Interviewer: The target is a bacterial Acb2/Tad1 hairpin domain-containing protein, with this sequence: MSERKTEGSVCCESRPETEGEYRVGVSFNPGGNADVDLIKRMAANLIDAVGAAGKDHRCTAIAQTAFEEGAMWAVKSVTKPKRH

The starting design is a 93-residue minibinder: MSEELRRLVERFRRVMRDPSSTVREALNLMEEAEDAVHRSSMSDIREFIRALEGLIRESKGRGDKSSEAVKKILVLENLVLAAATELARREKQ

Here is the predicted structure of the unmutated complex.
């Protein structure tokens, strides 16, 4: 079992995850692909932007789902093995 | 703006000006910057956005169309969006 030696609040414990970060899973990148991190950050921030600026609840929810789904396809695209 | 944010702008400037730097370096700085924005006043965040917008204009003005240069600019543009979103979130409170 690993033990965390952090006492009190420190910068190595990041700020709370946003809704966009949670939905796209920004921290999950086992391959370390920088394009995956870039795509996920952009999608997370779009989801959060619509959440903050949106004036219509239904439109906001639809947009956020579309961005989340788009991020999934984009990640698949940039991680797909090359064809011969 | 706070010294923390000022240092981040300078670190971004160095990354944007260094043609050997990568989008990974910019992404690492963006993560630090999002944490710093969360801790910052609305006034400091607005100043930070203005500074980042200046860096974006400077970087685009160099005309470097390499894949890494384009991606580093996208990181900055996304950071502006994240910072503006935090301002909007606080205004809804």
């Amino acid at each position: 079992m690993s033990e965390r030696k952090t006492e009190g609040s420190v910068c190595c414990e990041s700020r709370p995850e946003t809704e966009g970060e949670y939905r796209v899973g920004v921290s999950f990148n086992p391959g370390g692909n920088a394009d995956v991190d870039l795509i996920k950050r952009m999608a997370a921030n779009l989801i959060d932007a619509v959440g903050a600026a949106g004036k219509d609840h239904r439109c906001t929810a639809i947009a956020q789902t579309a961005f989340e789904e788009g991020a999934m396809w984009a990640v698949k695209s940039v991680t797909k093995p090359k064809r011969h | 703006m706070s010294e923390e944010l000022r240092r981040l702008v300078e670190r971004f400037r160095r990354v944007m000006r260094d043609p050997s730097s990568t989008v990974r370096e910019a992404l690492n700085l963006m993560e630090e910057a999002e944490d710093a924005v969360h801790r910052s006043s609305m006034s400091d965040i607005r100043e930070f956005i203005r500074a980042l917008e200046g860096l974006i204009r400077e970087s685009k003005g160099r005309g470097d169309k390499s894949s890494e240069a384009v991606k580093k600019i996208l990181v900055l543009e996304n950071l502006v969006l994240a910072a503006a979103t935090e301002l909007a979130r606080r205004e809804k409170q």

How does it sit?

Designer: All structures and outcomes here are computed predictions, not measurements. The binder's helix 2 runs from R24, near target A34 and D37, to H38, beside the target loop carrying R15. Its helix 4, from K71 to K92, follows the target helix from D35 to A52.

Interviewer: The first mutant is T85I. Binder T85 rests on target D48 and A49. Is that expected to raise or lower binding?

Designer: Lower it, most likely. Isoleucine keeps those contacts and reaches target N45, but binder E34 loses its hydrogen bond to N45 and L81 leaves target L46. The extra bulk may disturb neighbouring packing.

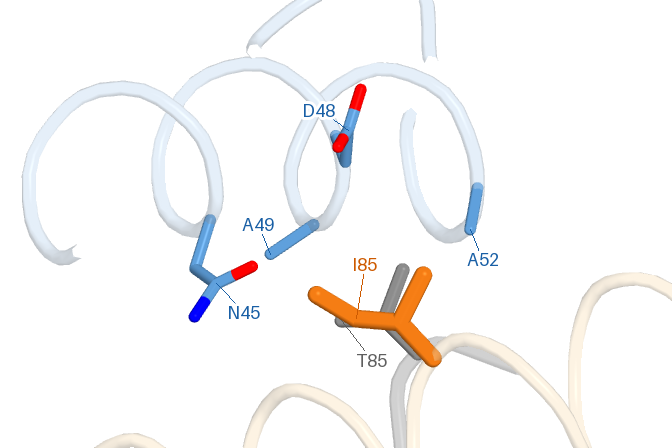
T85I near target N45, D48 and A49, with the old side chain gray, the new orange and the target blue. These views use one predicted model apiece and draw its polar contacts as dashes; the text follows the consensus of the predictions, so the two can differ.

Interviewer: Suppose we introduce L27I, D35L and N78M. Binder L27 touches target L38, binder D35 pairs with target R15, and N78 meets target M42 and hydrogen-bonds to N45. What happens?

Designer: Predicted binding falls sharply, and no reliable pose emerges. Replacing polar partners with greasy side chains may be costly, but the substitutions can't be separated.

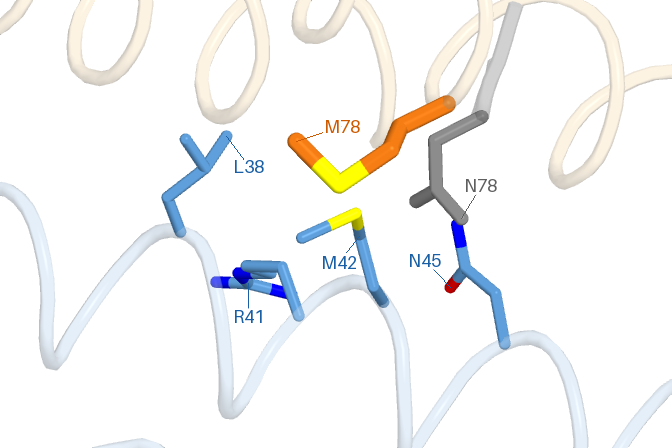
N78M with target L38, R41, M42 and N45.

Interviewer: Take R24K, K71M and V75S. Binder R24 bonds to the target's G32 backbone and D37, K71 pairs with target D35, and V75 grazes target L38. Stronger or weaker?

Designer: Much weaker in the prediction, with the placement uncertain. Methionine cannot form K71's salt bridge, and lysine offers fewer hydrogen bonds than arginine; either could matter.

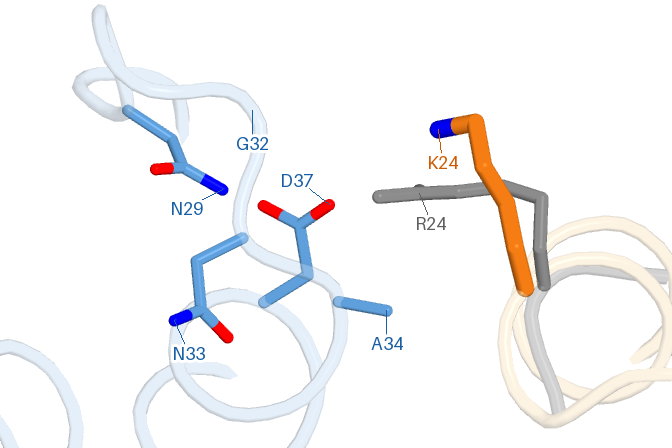
R24K with target G32, A34 and D37.

Interviewer: Are R24Q and D35R likely to be harmful? The original residues form salt bridges with target D37 and R15, respectively.

Designer: Yes, likely harmful. Q24 only brushes target A34 and D37, while R35 lies against target E13. Both salt bridges disappear, which plausibly explains the decline.

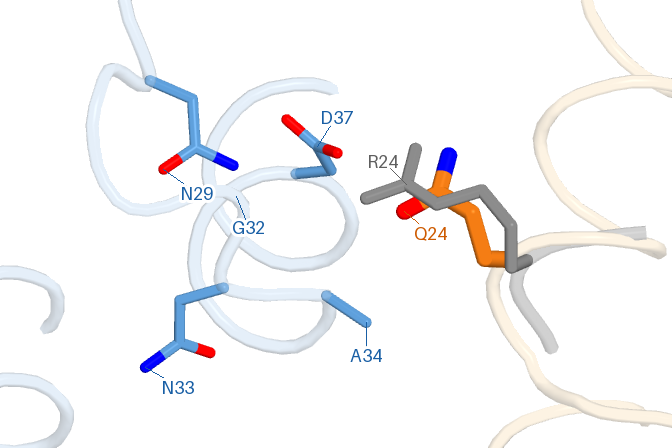
R24Q with target G32, A34 and D37.

Interviewer: Does a mutant with R24F, K71V and N78R lose predicted affinity? The old residues bond to target D37, D35 and N45, in that order.

Designer: Yes, a great deal of predicted affinity, and it has no dependable pose. Phenylalanine and valine cannot pair with aspartates, and R78 might repel target R41, though that is conjecture.

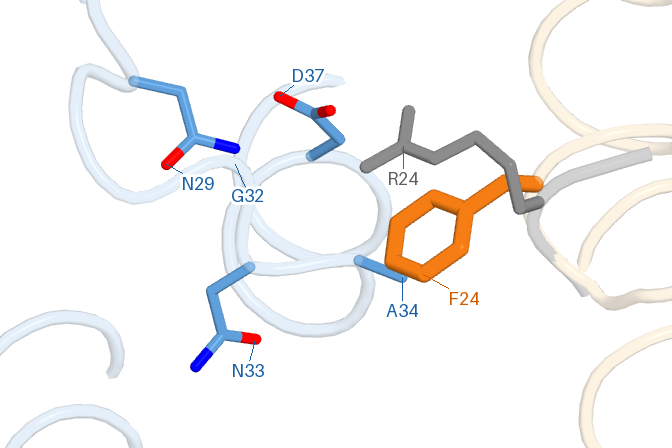
R24F laid onto the earlier design's pose, with target G32, A34 and D37.

Interviewer: After R24K, N78L and T85Y, does modelled binding go down? These positions touch target D37, N45 and A49, respectively.

Designer: Yes, it is predicted to drop steeply, with no trustworthy pose. Leucine cannot make N78's side-chain hydrogen bond, and tyrosine may crowd position 85, but no single substitution can be blamed.

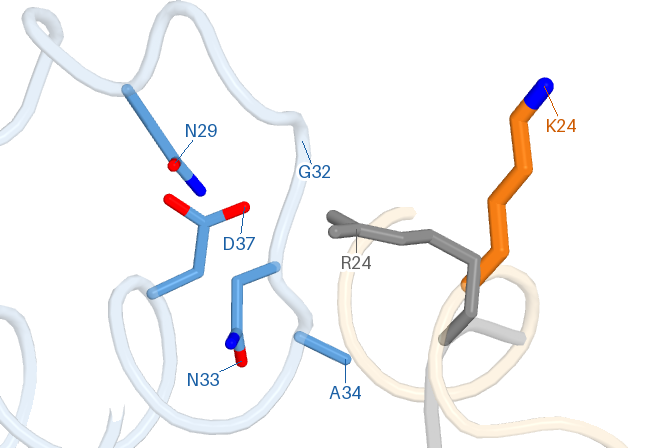
R24K laid onto the earlier design's pose, with target G32, A34 and D37.

Interviewer: Binder D35 touches target S14 and pairs with R15. Would D35S alone be expected to raise or lower binding?

Designer: Neither; it would likely stay about level. Serine hydrogen-bonds to the target's E13 backbone, and binder R39 meets target C12. These may offset the lost salt bridge. The starting sequence remains the working design.

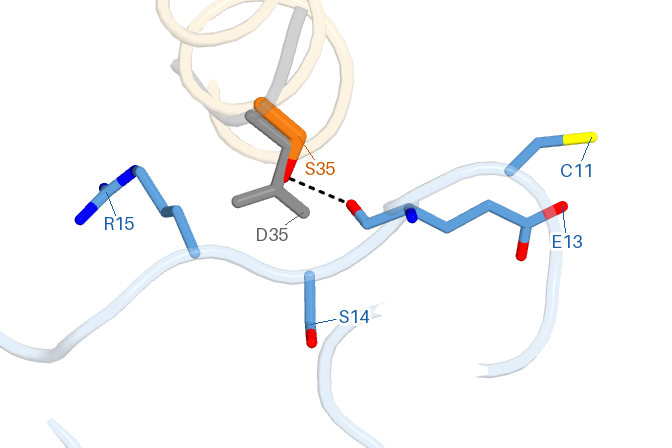
D35S with target E13, S14 and R15.

Interviewer: What happens with E31R, A82K and R89K? Binder E31 has no consistent partner, A82 grazes target N45, and R89 grazes target A52.

Designer: Predicted binding decreases. K82 pairs with target E21 but sits near R15, R31 approaches target R41, and binder E34 loses its bond to N45. Repulsion from the target's arginines probably outweighs the new salt bridge.

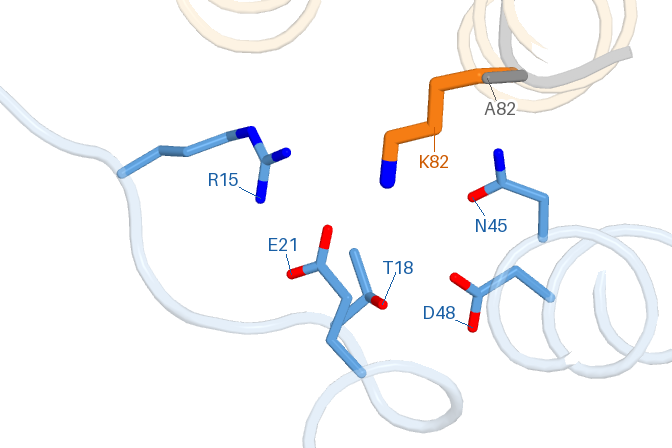
A82K with target R15, E21 and N45.

Interviewer: Would you call R24Y with L27F stronger or weaker? Binder R24 holds target G32 and D37, and L27 leans on target L38.

Designer: Far weaker, as modelled, and without a convincing pose. The rings may fit poorly, and tyrosine lacks arginine's charge. Every mutant replacing R24 has fared worse, though each carries other changes.

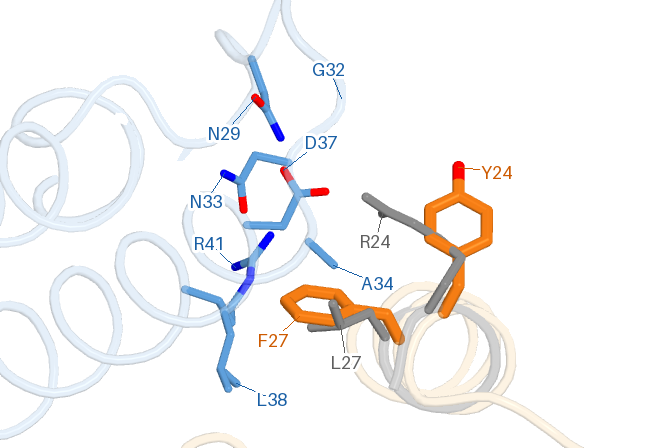
R24Y and L27F with target G32, D37 and L38.

Interviewer: Are E34L and D35N likely to be harmful? Binder E34 pairs with target R15 and R41 and bonds to N45, but lies near E21. Binder D35 also pairs with R15.

Designer: No, likely beneficial, and this becomes the working design. L34 lies against both arginines, N35 hydrogen-bonds to R15, and binder E31 picks up a salt bridge with R41. Less negative charge near target E21 may help, though neither substitution is isolated.

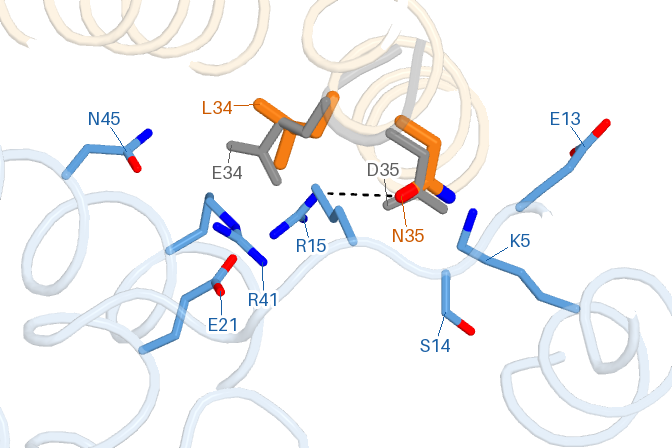
E34L and D35N with target R15, E21, R41 and N45.

Interviewer: Binder H38 rests against target R15 and P16. Is H38F expected to lose affinity?

Designer: Yes, predicted affinity is lost, so histidine stays. Phenylalanine touches the same residues, and the contacts don't explain the drop.

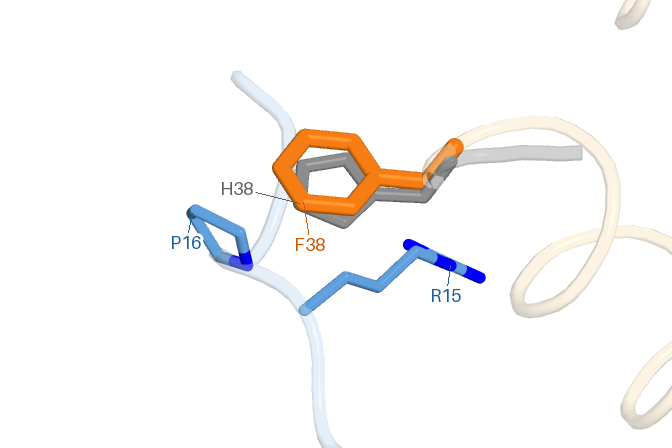
H38F with target R15 and P16.

Interviewer: After M30N, L34D and N78S, does computed binding go down? Binder M30 touches target R41, L34 touches R15 and R41, and N78 meets M42 and N45.

Designer: No, the prediction goes up, and all three enter the working design. N30 hardly reaches R41, while D34 forms salt bridges with both arginines despite nearby E21. S78 hydrogen-bonds to N45, binder L74 meets M42, and L81 regains target L46. The smaller serine may let the helices settle together, but the credit belongs to the set.

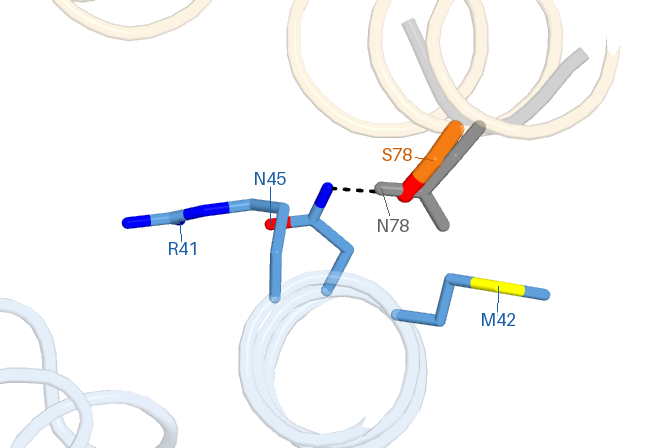
N78S with target R41, M42 and N45.

Interviewer: Are R39Q, K71R and T85V predicted to raise or lower binding? Binder R39 now bonds to the target's C11 backbone, K71 pairs with target D35, and T85 touches D48 and A49.

Designer: Most likely lower it, by a lot. Q39 bonds to the target's E13 backbone, and R71 and V85 keep the old partners. Yet binder L74 and L81 lose target M42 and L46, so even conservative changes may unseat the hydrophobic packing.

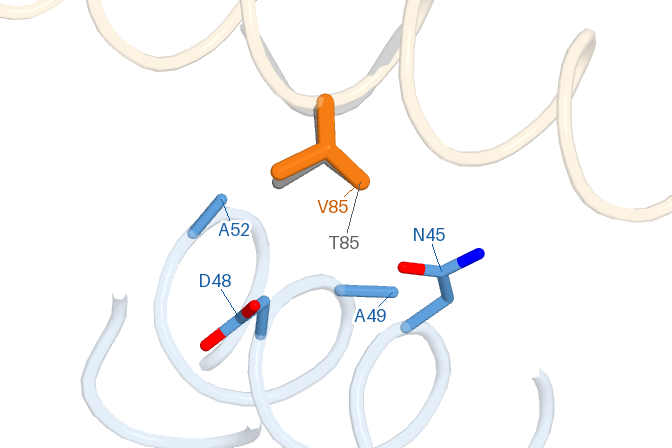
T85V with target N45, D48 and A49.

Interviewer: Binder K92 bonds to the backbone of target G51 and A52. What happens with K92R?

Designer: Predicted binding stays put, and lysine remains. Arginine keeps only the G51 bond, but either side chain can presumably serve the exposed carbonyls at this helix end.

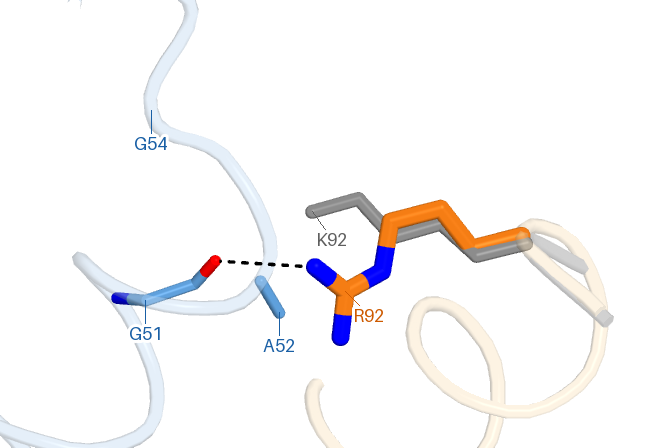
K92R with target G51, A52 and G54.

Interviewer: And R39M, where the binder's arginine holds target C11: stronger or weaker?

Designer: Neither; it is predicted to be comparable, and isn't kept. Methionine finds no lasting partner, and binder N35 loses its bond to the target's R15 backbone. Those contacts seem to contribute little.

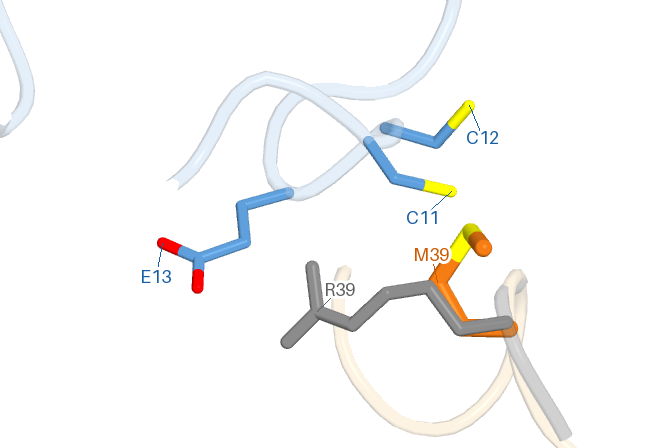
R39M with target C11, C12 and E13.

Interviewer: Is D34E with K92R likely to be harmful? Binder D34 pairs with target R15 and R41, and K92 holds G51 and A52.

Designer: No, likely neutral, so the working design stands. E34 keeps the salt bridges and reaches target N45, binder E31 pairs with both arginines, and R92 retains lysine's contacts. Either acid seems adequate at 34, and extra contacts bring no evident gain.

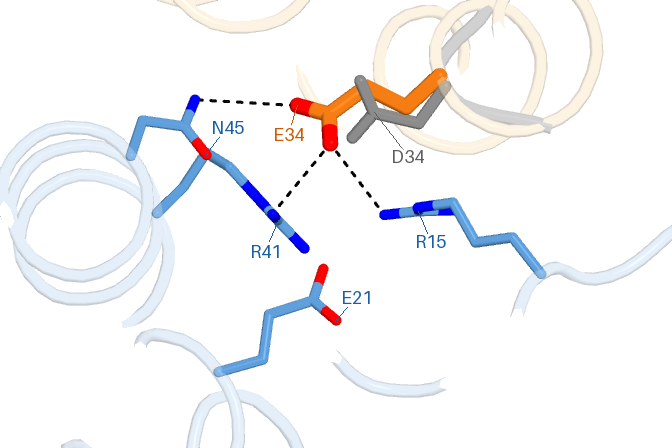
D34E with target R15, E21, R41 and N45.

Interviewer: Binder L81 nestles against target N45, L46 and A49. Does L81H lose modelled affinity?

Designer: Yes, the predicted loss is large. Histidine touches only A49, and binder T85 loses its own contact there. A flat, polar ring probably fills this largely hydrophobic patch poorly.

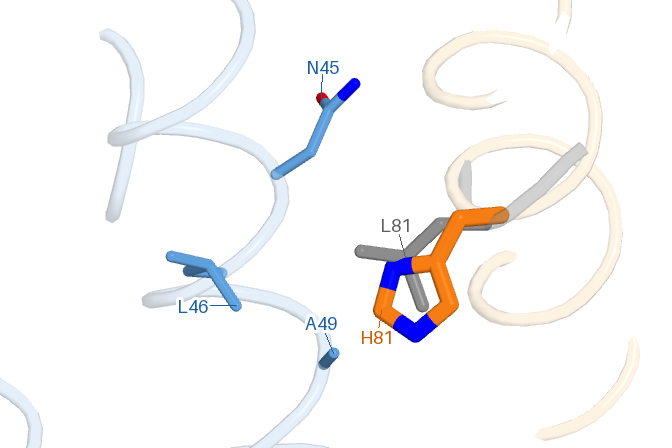
L81H with target N45, L46 and A49.

Interviewer: With H38F on the present working design, is binding expected to go down? The histidine still rests on target R15 and P16.

Designer: No, this time it is predicted to go up, and F38 is kept. The contacts are unchanged and don't explain the reversal. The background now has N30, D34 and S78; perhaps D34 holds R15 where the phenyl ring can pack better.

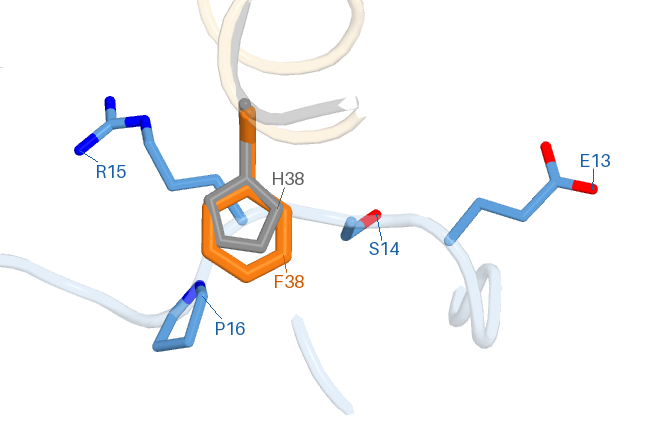
H38F with target S14, R15 and P16.

Interviewer: Would L27V, L81F and A88S be expected to raise or lower binding? Binder L27 now touches target D37, L81 meets N45, L46 and A49, and A88 grazes A52.

Designer: They are predicted to lower it greatly. V27 and S88 keep their partners, but F81 loses N45 and binder R24 slips off target A34. A poorly fitting ring at 81 would echo L81H, though it isn't isolated here.

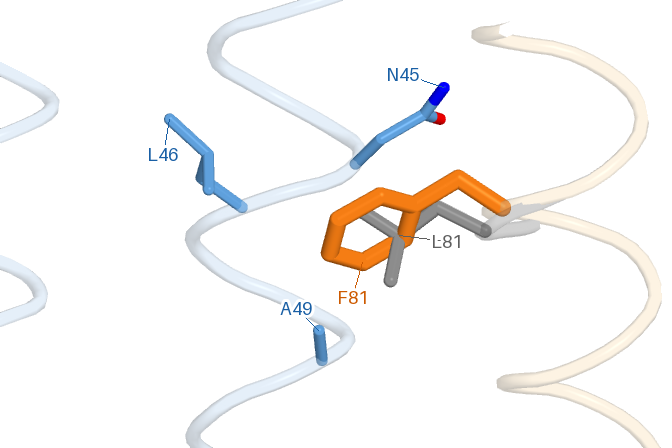
L81F with target N45, L46 and A49.

Interviewer: Which design comes out best overall?

Designer: The one carrying M30N, E34D, D35N, H38F and N78S. It has a confidently modelled interface and is predicted to bind far better than the start: MSEELRRLVERFRRVMRDPSSTVREALNLNEEADNAVFRSSMSDIREFIRALEGLIRESKGRGDKSSEAVKKILVLESLVLAAATELARREKQ

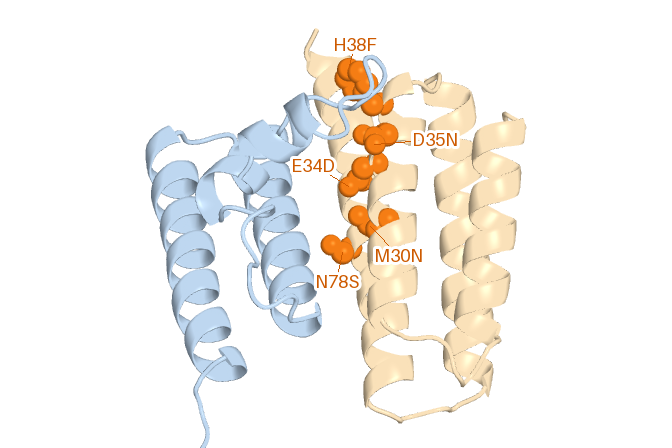
The final complex, target pale blue and binder pale orange, with side chains that differ from the start as orange spheres.

Interviewer: So what does this target want from a binder?

Designer: On helix 4, the predictions favor leucines at 74 and 81 against target M42 and L46, small polar S78 beside N45, and threonine at 85. K71 pairs with target D35, and lysine or arginine at 92 meets the target's backbone.

On helix 2, they favor keeping R24 for target G32 and D37. Either acid suits 34, between target R15 and R41, although leucine also works in one combination. Position 35 accepts small polar residues, 39 looks tolerant, and phenylalanine at 38 helps only in the later background.

They argue against rings at 81, larger or greasier residues at 85, and added positive charge near the target's arginines. Several of these preferences rest on combined substitutions, so they are less certain than the case against histidine at 81 or isoleucine at 85.